# An antibody against a thiamine-binding protein domain

The target is Thiamine-binding protein domain-containing protein.

Target sequence: MLASFTILPFGVGEELKEHVAAVVALVADSGMDYRLGAMQTTIEGEQAEVMALIMRCHELMMERAPRVLTSITMDDRRGATGRLRGKVSDVEDVLLRGLEHE

Starting antibody Fv, numbered sequentially along its heavy (H:) and light (L:) chains: VH: QVQLVQSGAEVKKPGSSVKVSCKASGGTSKYATINWVRQAPGQGLEWMGGIRLNNGKTNYAQKFQGRVTITADKSTSTAYMELSSLRSEDTAVYYCARSNILKLLGDKDVDVWGQGTTVTVSS VL: QSVLTQPPSASGTPGQRVTISCSGSSSKVDLPYANWYQQLPGTAPKLLIYDNNKRASGVPDRFSGSKSGTSASLAISGLQSEDEADYYCAAFDYIGSRWVFGGGIKLTVL

Predicted structure:
Amino acid sequence: MLASFTILPFGVGEELKEHVAAVVALVADSGMDYRLGAMQTTIEGEQAEVMALIMRCHELMMERAPRVLTSITMDDRRGATGRLRGKVSDVEDVLLRGLEHE
Amino acid sequence: QVQLVQSGAEVKKPGSSVKVSCKASGGTSKYATINWVRQAPGQGLEWMGGIRLNNGKTNYAQKFQGRVTITADKSTSTAYMELSSLRSEDTAVYYCARSNILKLLGDKDVDVWGQGTTVTVSS
Amino acid sequence: QSVLTQPPSASGTPGQRVTISCSGSSSKVDLPYANWYQQLPGTAPKLLIYDNNKRASGVPDRFSGSKSGTSASLAISGLQSEDEADYYCAAFDYIGSRWVFGGGIKLTVL
Repeated sequence: MLASFTILPFGVGEELKEHVAAVVALVADSGMDYRLGAMQTTIEGEQAEVMALIMRCHELMMERAPRVLTSITMDDRRGATGRLRGKVSDVEDVLLRGLEHE
Repeated sequence: QVQLVQSGAEVKKPGSSVKVSCKASGGTSKYATINWVRQAPGQGLEWMGGIRLNNGKTNYAQKFQGRVTITADKSTSTAYMELSSLRSEDTAVYYCARSNILKLLGDKDVDVWGQGTTVTVSS
Repeated sequence: QSVLTQPPSASGTPGQRVTISCSGSSSKVDLPYANWYQQLPGTAPKLLIYDNNKRASGVPDRFSGSKSGTSASLAISGLQSEDEADYYCAAFDYIGSRWVFGGGIKLTVL
């Protein structure tokens, strides 16, 4: 399963980049294949494990914000694998630049 | 039910190395991490490092960087910790412990510890 | 670097409620969840509480955990003599990809 998700915390304005960094670190530590985009995070793995990781990220943000909106898009193709090409180090470099400028 | 079984006690001389094994049985998530934690006599728990089973990625505590090597063999579900250049202060019980970031799957064995391996460095 | 600080000891009498603490010294971002471990003399540590307040399977409900800000707490109600043990808090530092343990607290049951 390939899935993309966004996690939007509310009521945390000035700490947004810190909260996003925590979610990204959680995804990176999971060992799942992932790619960070400007607007969303994409992961690839077994369906149950993908959904568990997304839920874990949602719960991590709920520890930090009074309200969290999480959006999930699943792109599942029978028999397909390796559709995601990101590496942890490459994606971390993009994230660090994005998190420090907004 | 996941169990972690470690290799037996070892007595070592200063300057030598020790390699401790930790075999997981009863199935485990490929996203699990095997951690190594030591406890010197009368002291607290000290994390040494860990290895993620699905990709072999290792992380080491800075104190042990350069002296510890953690490896895994997926075919036997066994992790290894090798500590080199042993000193008397390395005398401790060495534990392996499984952690899994995907605890939301309801896995009751999310965090399981091995029985410990006593390593004695003397003389 | 992230550090978890615990008092070195605590005591209570049978039937009492005891609360033991664990304080983080760094940003909340890198230590969001606390675990609690019990270590009986001569044994491996055993997980009691994970993710701040969730009991591990088989752990009596007289053990409870909570977290407020950078502080985590383990509460033991109806204290029993077999609760005499060392207790460790721990958390995963997601930024550094490493576990951090508190120094441990010896609980004595008088």

All structures and binding outcomes here are computed predictions, and none has been measured.

## The heavy-chain loops

Candidate 1 is H:Y31T. In CDR-H1, H:Tyr31 rests against the target's Gly31, Met32 and Glu49. Would threonine make the binder better?

Result: Probably not; it looks worse. The threonine cannot be placed with confidence, but it is likely too short to cover the same patch. The starting design remains the current lead.

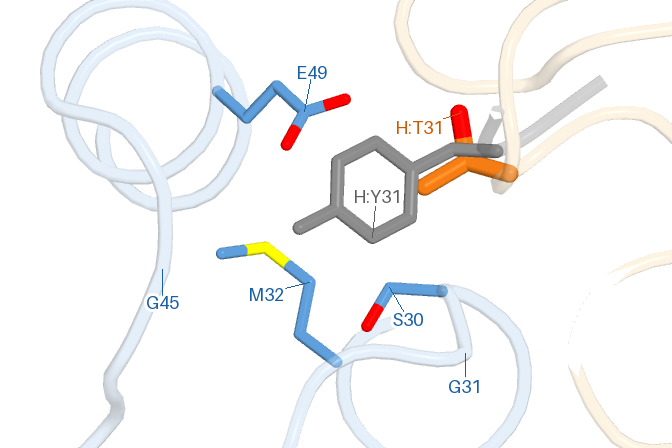
H:Y31T beside target Gly31, Met32 and Glu49, with the old side chain gray, the new one orange and target residues blue. Dashes in these pictures mark polar contacts in a single prediction; the text goes by what most predictions agree on, which may be fewer bonds.

Candidate 2 is H:R52K. In CDR-H2, H:Arg52 forms a salt bridge with target Asp29, hydrogen-bonds to its backbone and touches Ser30. Keep, cut or indifferent?

Result: Indifferent; predicted binding is flat, so the current lead stays. Lysine retains the hydrogen bond and touches both residues without the salt bridge, suggesting that this charge pair adds little.

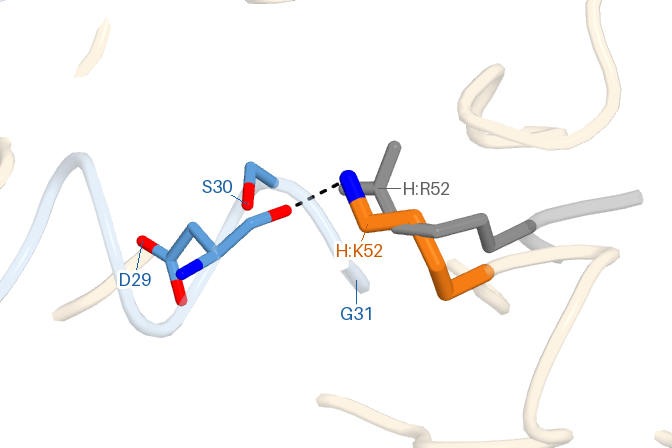
H:R52K beside target Asp29, Ser30 and Gly31.

Candidate 3 is H:I101M. In CDR-H3, H:Ile101 contacts target Leu26 and Ser30, while its backbone hydrogen-bonds to Arg56. How does methionine change affinity?

Result: It probably leaves it unchanged, and isoleucine stays. Methionine loses Ser30 but preserves the Leu26 contact and the backbone bond, so either hydrophobic side chain seems adequate.

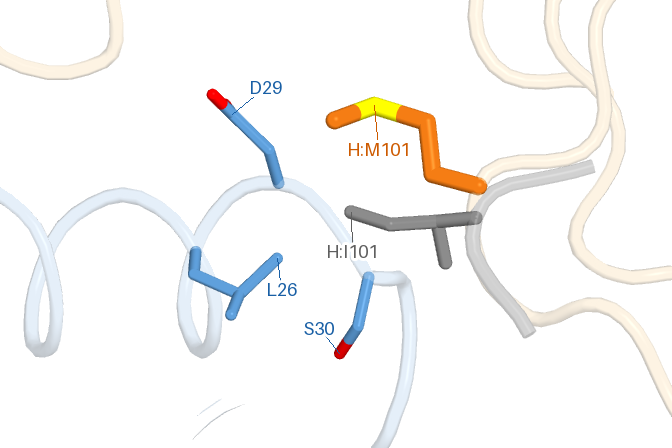
H:I101M near target Leu26, Asp29 and Ser30.

Candidate 4 combines H:R52L and H:L105P. The arginine pairs with target Asp29, whereas H:Leu105 in CDR-H3 has no lasting contact with the target. Does this variant bind better or worse?

Result: Better; predicted binding improves, and both edits enter the current lead. H:Leu52 lies against Asp29 without polar bonds, H:Pro105 makes no stable contact, and H:Ile101 loses target Leu26. These contacts do not explain the gain, and this comparison cannot separate the edits.

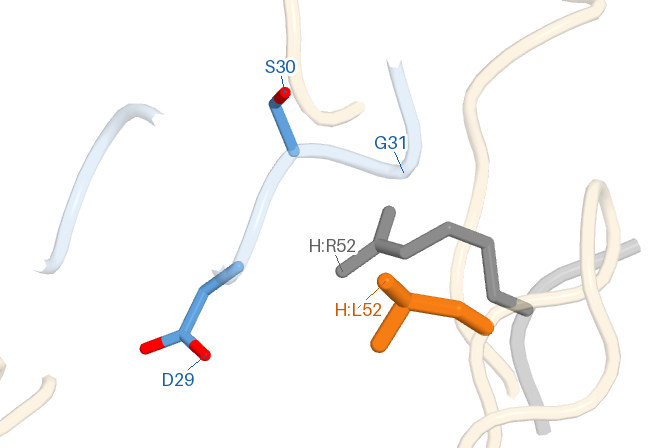
H:R52L beside target Asp29, Ser30 and Gly31.

Candidate 5, H:Y31Q, replaces the ring that covers target Gly31, Met32 and Glu49. What happens to predicted affinity?

Result: It falls. Glutamine touches only Gly31, probably because a flexible amide cannot supply the broad surface of an aromatic ring.

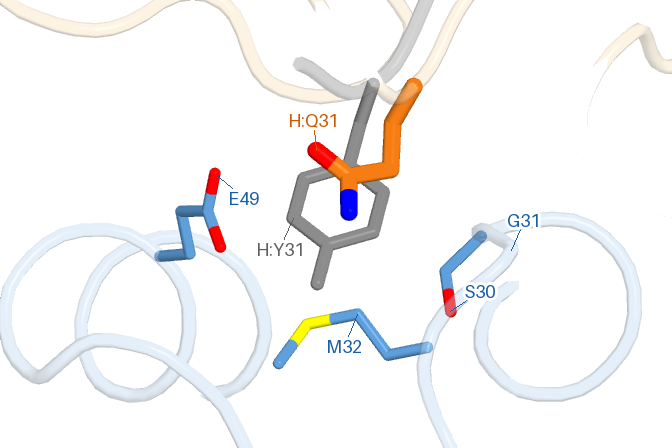
H:Y31Q near target Gly31, Met32 and Glu49.

Candidate 6 pairs H:L52I with H:N54D. H:Leu52 touches target Asp29, and H:Asn54 hydrogen-bonds to the backbone of target Gly31. Does binding go down?

Result: Yes, it is predicted to drop. H:Ile52 touches Asp29 and Gly31, but H:Asp54 disengages. Elsewhere, H:Tyr31 gains a hydrogen bond to target Glu49 and H:Ile101 regains Leu26, while L:Ile95 loses Ala21 and Ala22. Aspartate lacks asparagine's side-chain hydrogen-bond donor, which may matter, though either edit could be responsible.

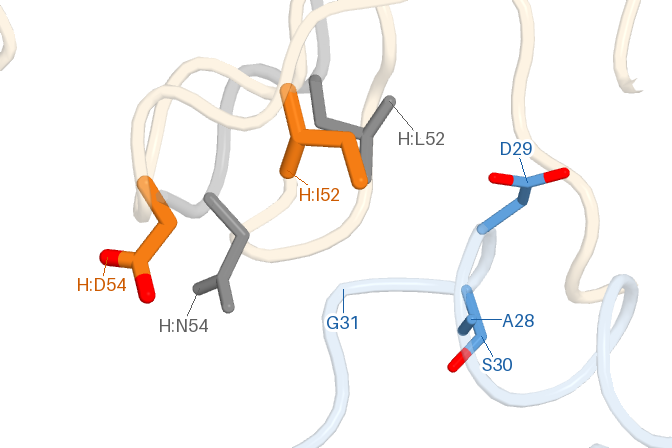
H:L52I and H:N54D beside target Asp29, Ser30 and Gly31.

Candidate 7, H:L52K, puts a positive charge where leucine meets target Asp29. Would that improve the binder?

Result: Probably not; it looks worse. Lysine forms a salt bridge with Asp29, while H:Leu102 loses contact with target Glu49. The new charge pair may not repay the cost of stripping water from both partners.

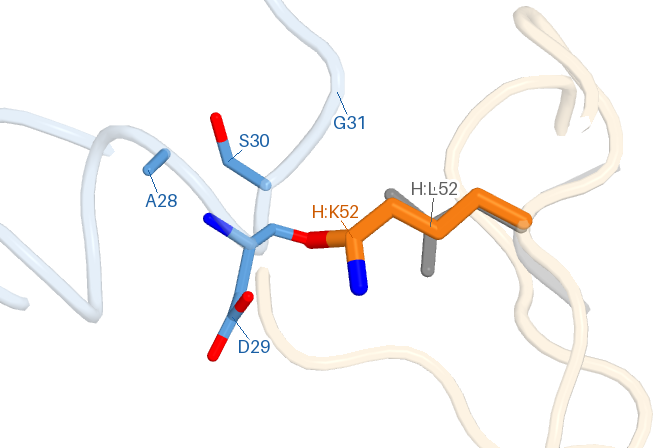
H:L52K near target Ala28, Asp29 and Ser30.

## CDR-L1 and the helix around target Leu60

Candidate 8 is L:Y33K. L:Tyr33 lies against target Arg56 and Leu60 and hydrogen-bonds to their backbones. Is this an edit to keep, cut or shrug at?

Result: Cut; modelled binding worsens. Lysine forms salt bridges with target Glu59 and Glu63 but sits near the positive Arg56. H:Ile101 loses its bond to Arg56 and L:Asp30 its salt bridge with Arg64, although new hydrogen bonds appear elsewhere. Repulsion and the missing ring plausibly outweigh the gains.

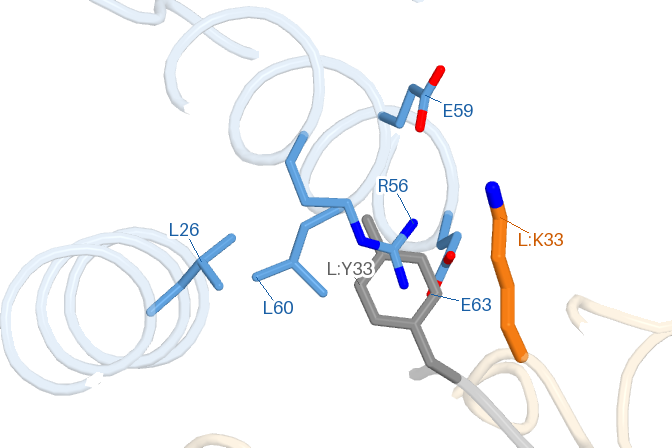
L:Y33K among target Arg56, Glu59, Leu60 and Glu63.

## Around the target's Gly31 loop

Candidate 9 applies H:Y31T to the current lead, which carries H:Leu52 and H:Pro105. The tyrosine still covers target Gly31, Met32 and Glu49. How does affinity change in this setting?

Result: It probably drops a long way. Threonine touches only target Ser30. As with glutamine, a smaller polar side chain seems unable to span the gap between the loop and the helix bearing Glu49.

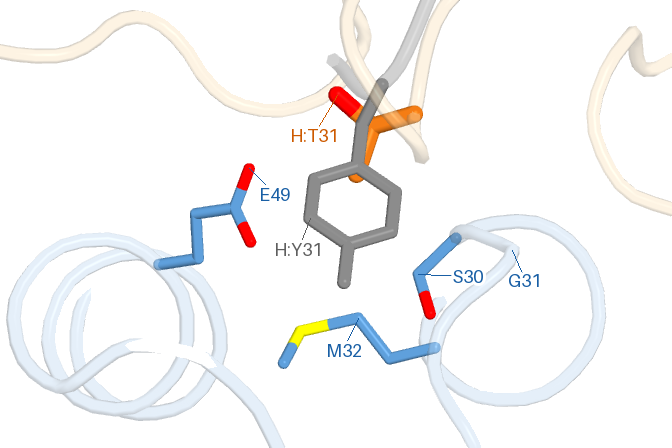
H:Y31T near target Ser30, Gly31, Met32 and Glu49.

Candidate 10 combines H:N54H and L:I95H. H:Asn54 bonds to the backbone of target Gly31, while L:Ile95 in CDR-L3 sits on the helical Ala21 and Ala22. Is binding better or worse with two histidines?

Result: Worse; predicted binding drops. H:His54 keeps the hydrogen bond and rests against Gly31, but L:His95 has no stable contact. Losing the hydrophobic fit over the alanines is a plausible cause, though neither edit is tested alone.

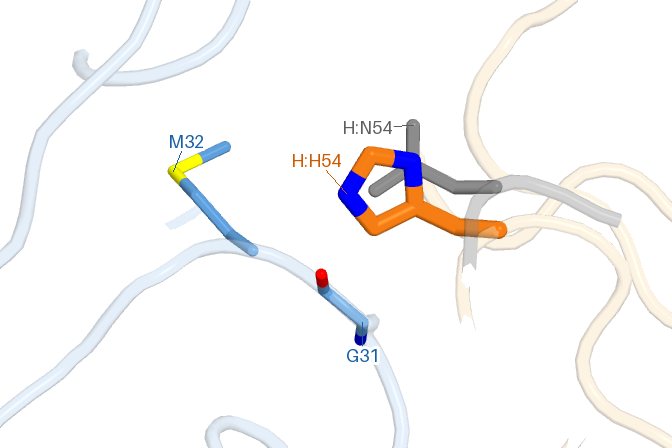
H:N54H beside target Gly31 and Met32.

Candidate 11, H:L52R, swaps the leucine against target Asp29 back to arginine and leaves H:Pro105 in place. How does predicted affinity respond?

Result: It falls. Arginine recovers its salt bridge and backbone hydrogen bond with Asp29, but H:Lys57 and L:Ser97 lose their bonds to that residue, and L:Tyr94 loses target Leu60. This isolates an advantage for leucine when H:Pro105 is present, perhaps because it leaves Asp29 available to other partners.

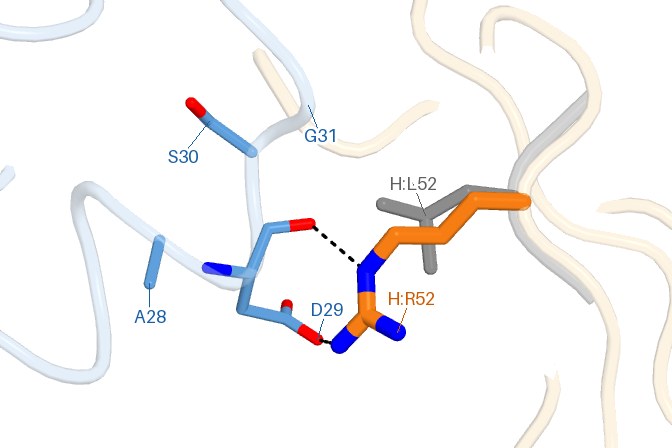
H:L52R beside target Asp29, Ser30 and Gly31.

## The light chain on the target's helices

Candidate 12 is L:P32F, at a CDR-L1 proline that touches target Leu60. Does binding go down?

Result: No, it is predicted to stay level, and proline remains. Phenylalanine reaches target Ala22 and Arg64 as well as Leu60. The extra contact brings no clear benefit, possibly because proline's restraint on the loop is lost.

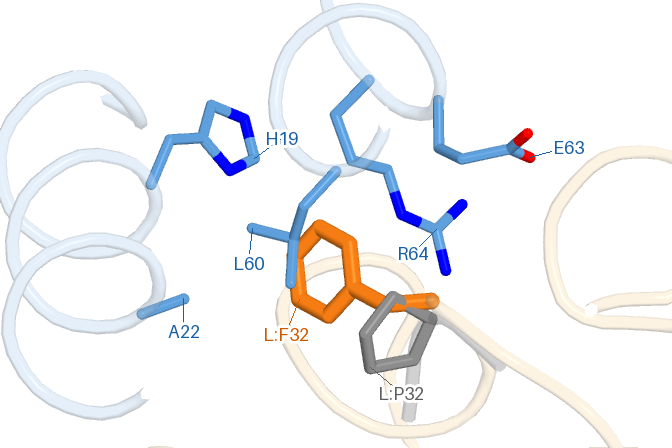
L:P32F near target Ala22, Leu60 and Arg64.

Candidate 13, L:Y33F, removes the hydroxyl from the tyrosine that contacts target Arg56 and Leu60 and bonds to their backbones. Would this make a better binder?

Result: Probably, yes, and the edit joins the current lead. Phenylalanine still lies against both residues and adds Glu59, while H:Leu102 gains target Ala52. The tyrosine's hydrogen bonds vanish, as does the one from H:Ile101 to Arg56. Taken with the lysine variant, this suggests that the site rewards the ring, while burying a hydroxyl costs more than it returns.

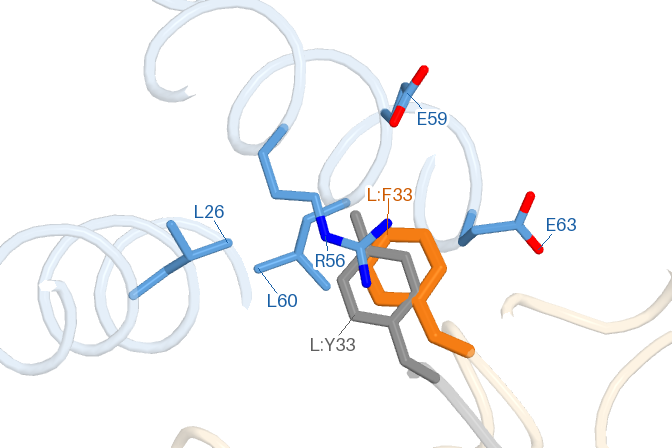
L:Y33F among target Arg56, Glu59 and Leu60.

Candidate 14 pairs L:D30E with L:Y94V. L:Asp30 forms a salt bridge with target Arg64, and L:Tyr94 contacts Ala22, Leu26 and Leu60. Keep, cut or indifferent?

Result: Indifferent; computed binding is flat, and neither edit is carried forward. L:Glu30 disengages, though L:Val29 now touches Arg64, and L:Val94 settles on target Ala25 and Leu26. Some contacts fade elsewhere, including that of H:Leu52 with Asp29. Both positions may be tolerant, or the effects may cancel.

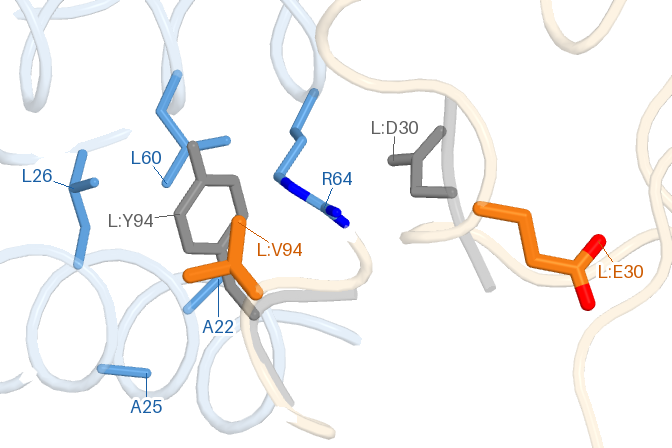
L:D30E and L:Y94V near target Ala22, Ala25, Leu26, Leu60 and Arg64.

Candidate 15 is L:D51Q. In CDR-L2, L:Asp51 makes a salt bridge with target Arg56. How does a neutral amide change affinity?

Result: It probably lowers it. Glutamine touches Arg56 and hydrogen-bonds to target Glu59. L:Asn52 and L:Tyr94 also gain hydrogen bonds, and H:Lys103 no longer crowds Arg56 with a like charge. Apparently none of this makes up for the lost salt bridge.

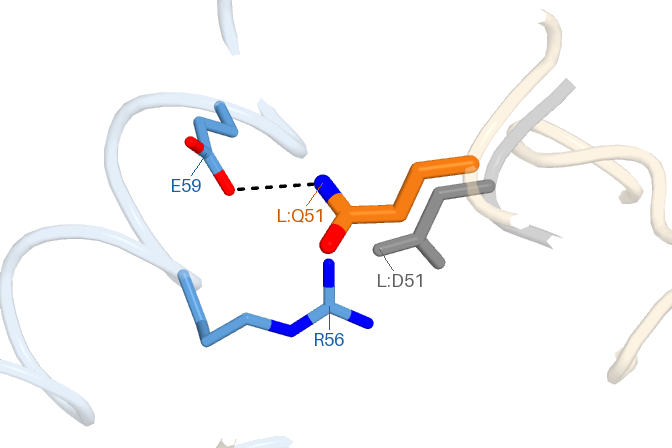
L:D51Q beside target Arg56 and Glu59.

Candidate 16 is L:F92K. In CDR-L3, L:Phe92 only grazes target Asp29. Does the lysine variant bind better or worse than the current lead?

Result: Better; predicted binding improves, and the edit is kept. Lysine also just brushes Asp29, while L:Asn52 gains a hydrogen bond to target Glu63 and L:Asp30 loses its salt bridge with Arg64. Longer-range attraction to Asp29 might help, but the contacts offer no clear explanation.

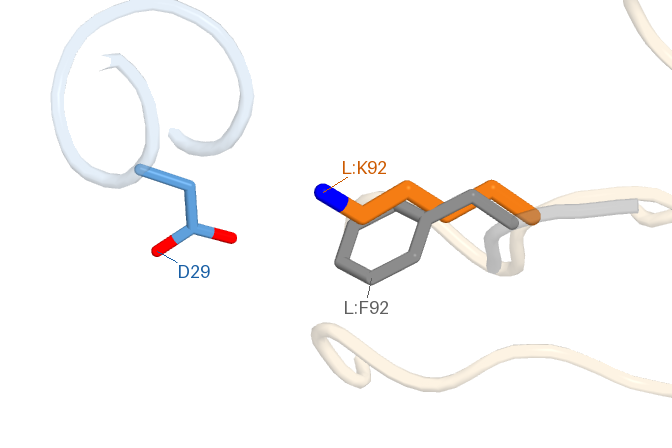
L:F92K near target Asp29.

## What the target wants from a binder

Candidate 16 is the best design overall, carrying H:R52L, H:L105P, L:Y33F and L:F92K. Its predicted binding is far better than that of the starting design, and its interface is modelled with moderate confidence.

Final sequence: VH: QVQLVQSGAEVKKPGSSVKVSCKASGGTSKYATINWVRQAPGQGLEWMGGILLNNGKTNYAQKFQGRVTITADKSTSTAYMELSSLRSEDTAVYYCARSNILKLPGDKDVDVWGQGTTVTVSS VL: QSVLTQPPSASGTPGQRVTISCSGSSSKVDLPFANWYQQLPGTAPKLLIYDNNKRASGVPDRFSGSKSGTSASLAISGLQSEDEADYYCAAKDYIGSRWVFGGGIKLTVL

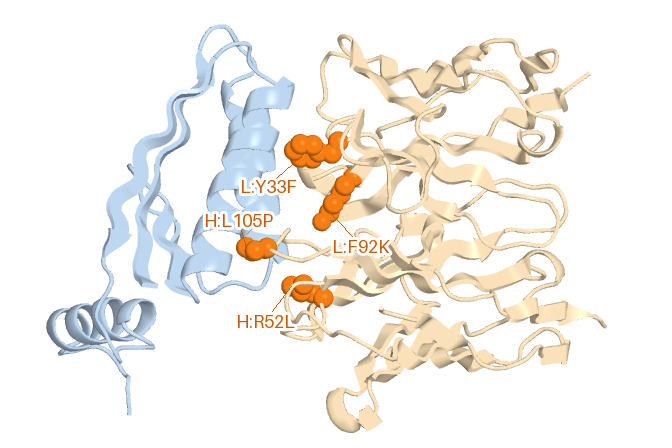
The whole final complex, with the target pale blue, the binder pale orange and side chains that differ from the start as orange spheres.

The predictions favor two aromatic anchors: H:Tyr31 against target Met32 and Glu49, and L:Phe33 along the target helix from Arg56 to Glu63. H:Leu102 adds hydrophobic contact with target Ala52 and Leu53, while L:Tyr94 and L:Ile95 cover the helix around target Ala22, though none of these three is tested alone.

Charge is favored in specific places. The models prefer aspartate at L:51, opposite target Arg56, and lysine over phenylalanine at L:92. At H:52 they prefer leucine, with H:Lys57 and L:Ser97 supplying the bonds to target Asp29. A hydrogen-bond donor at H:54 appears to suit the backbone of target Gly31.

The predictions argue against smaller polar residues at H:31, lysine at L:33, a positive charge at H:52 and a neutral amide at L:51. On this target, a new salt bridge or hydrogen bond has to be weighed against the contacts it displaces.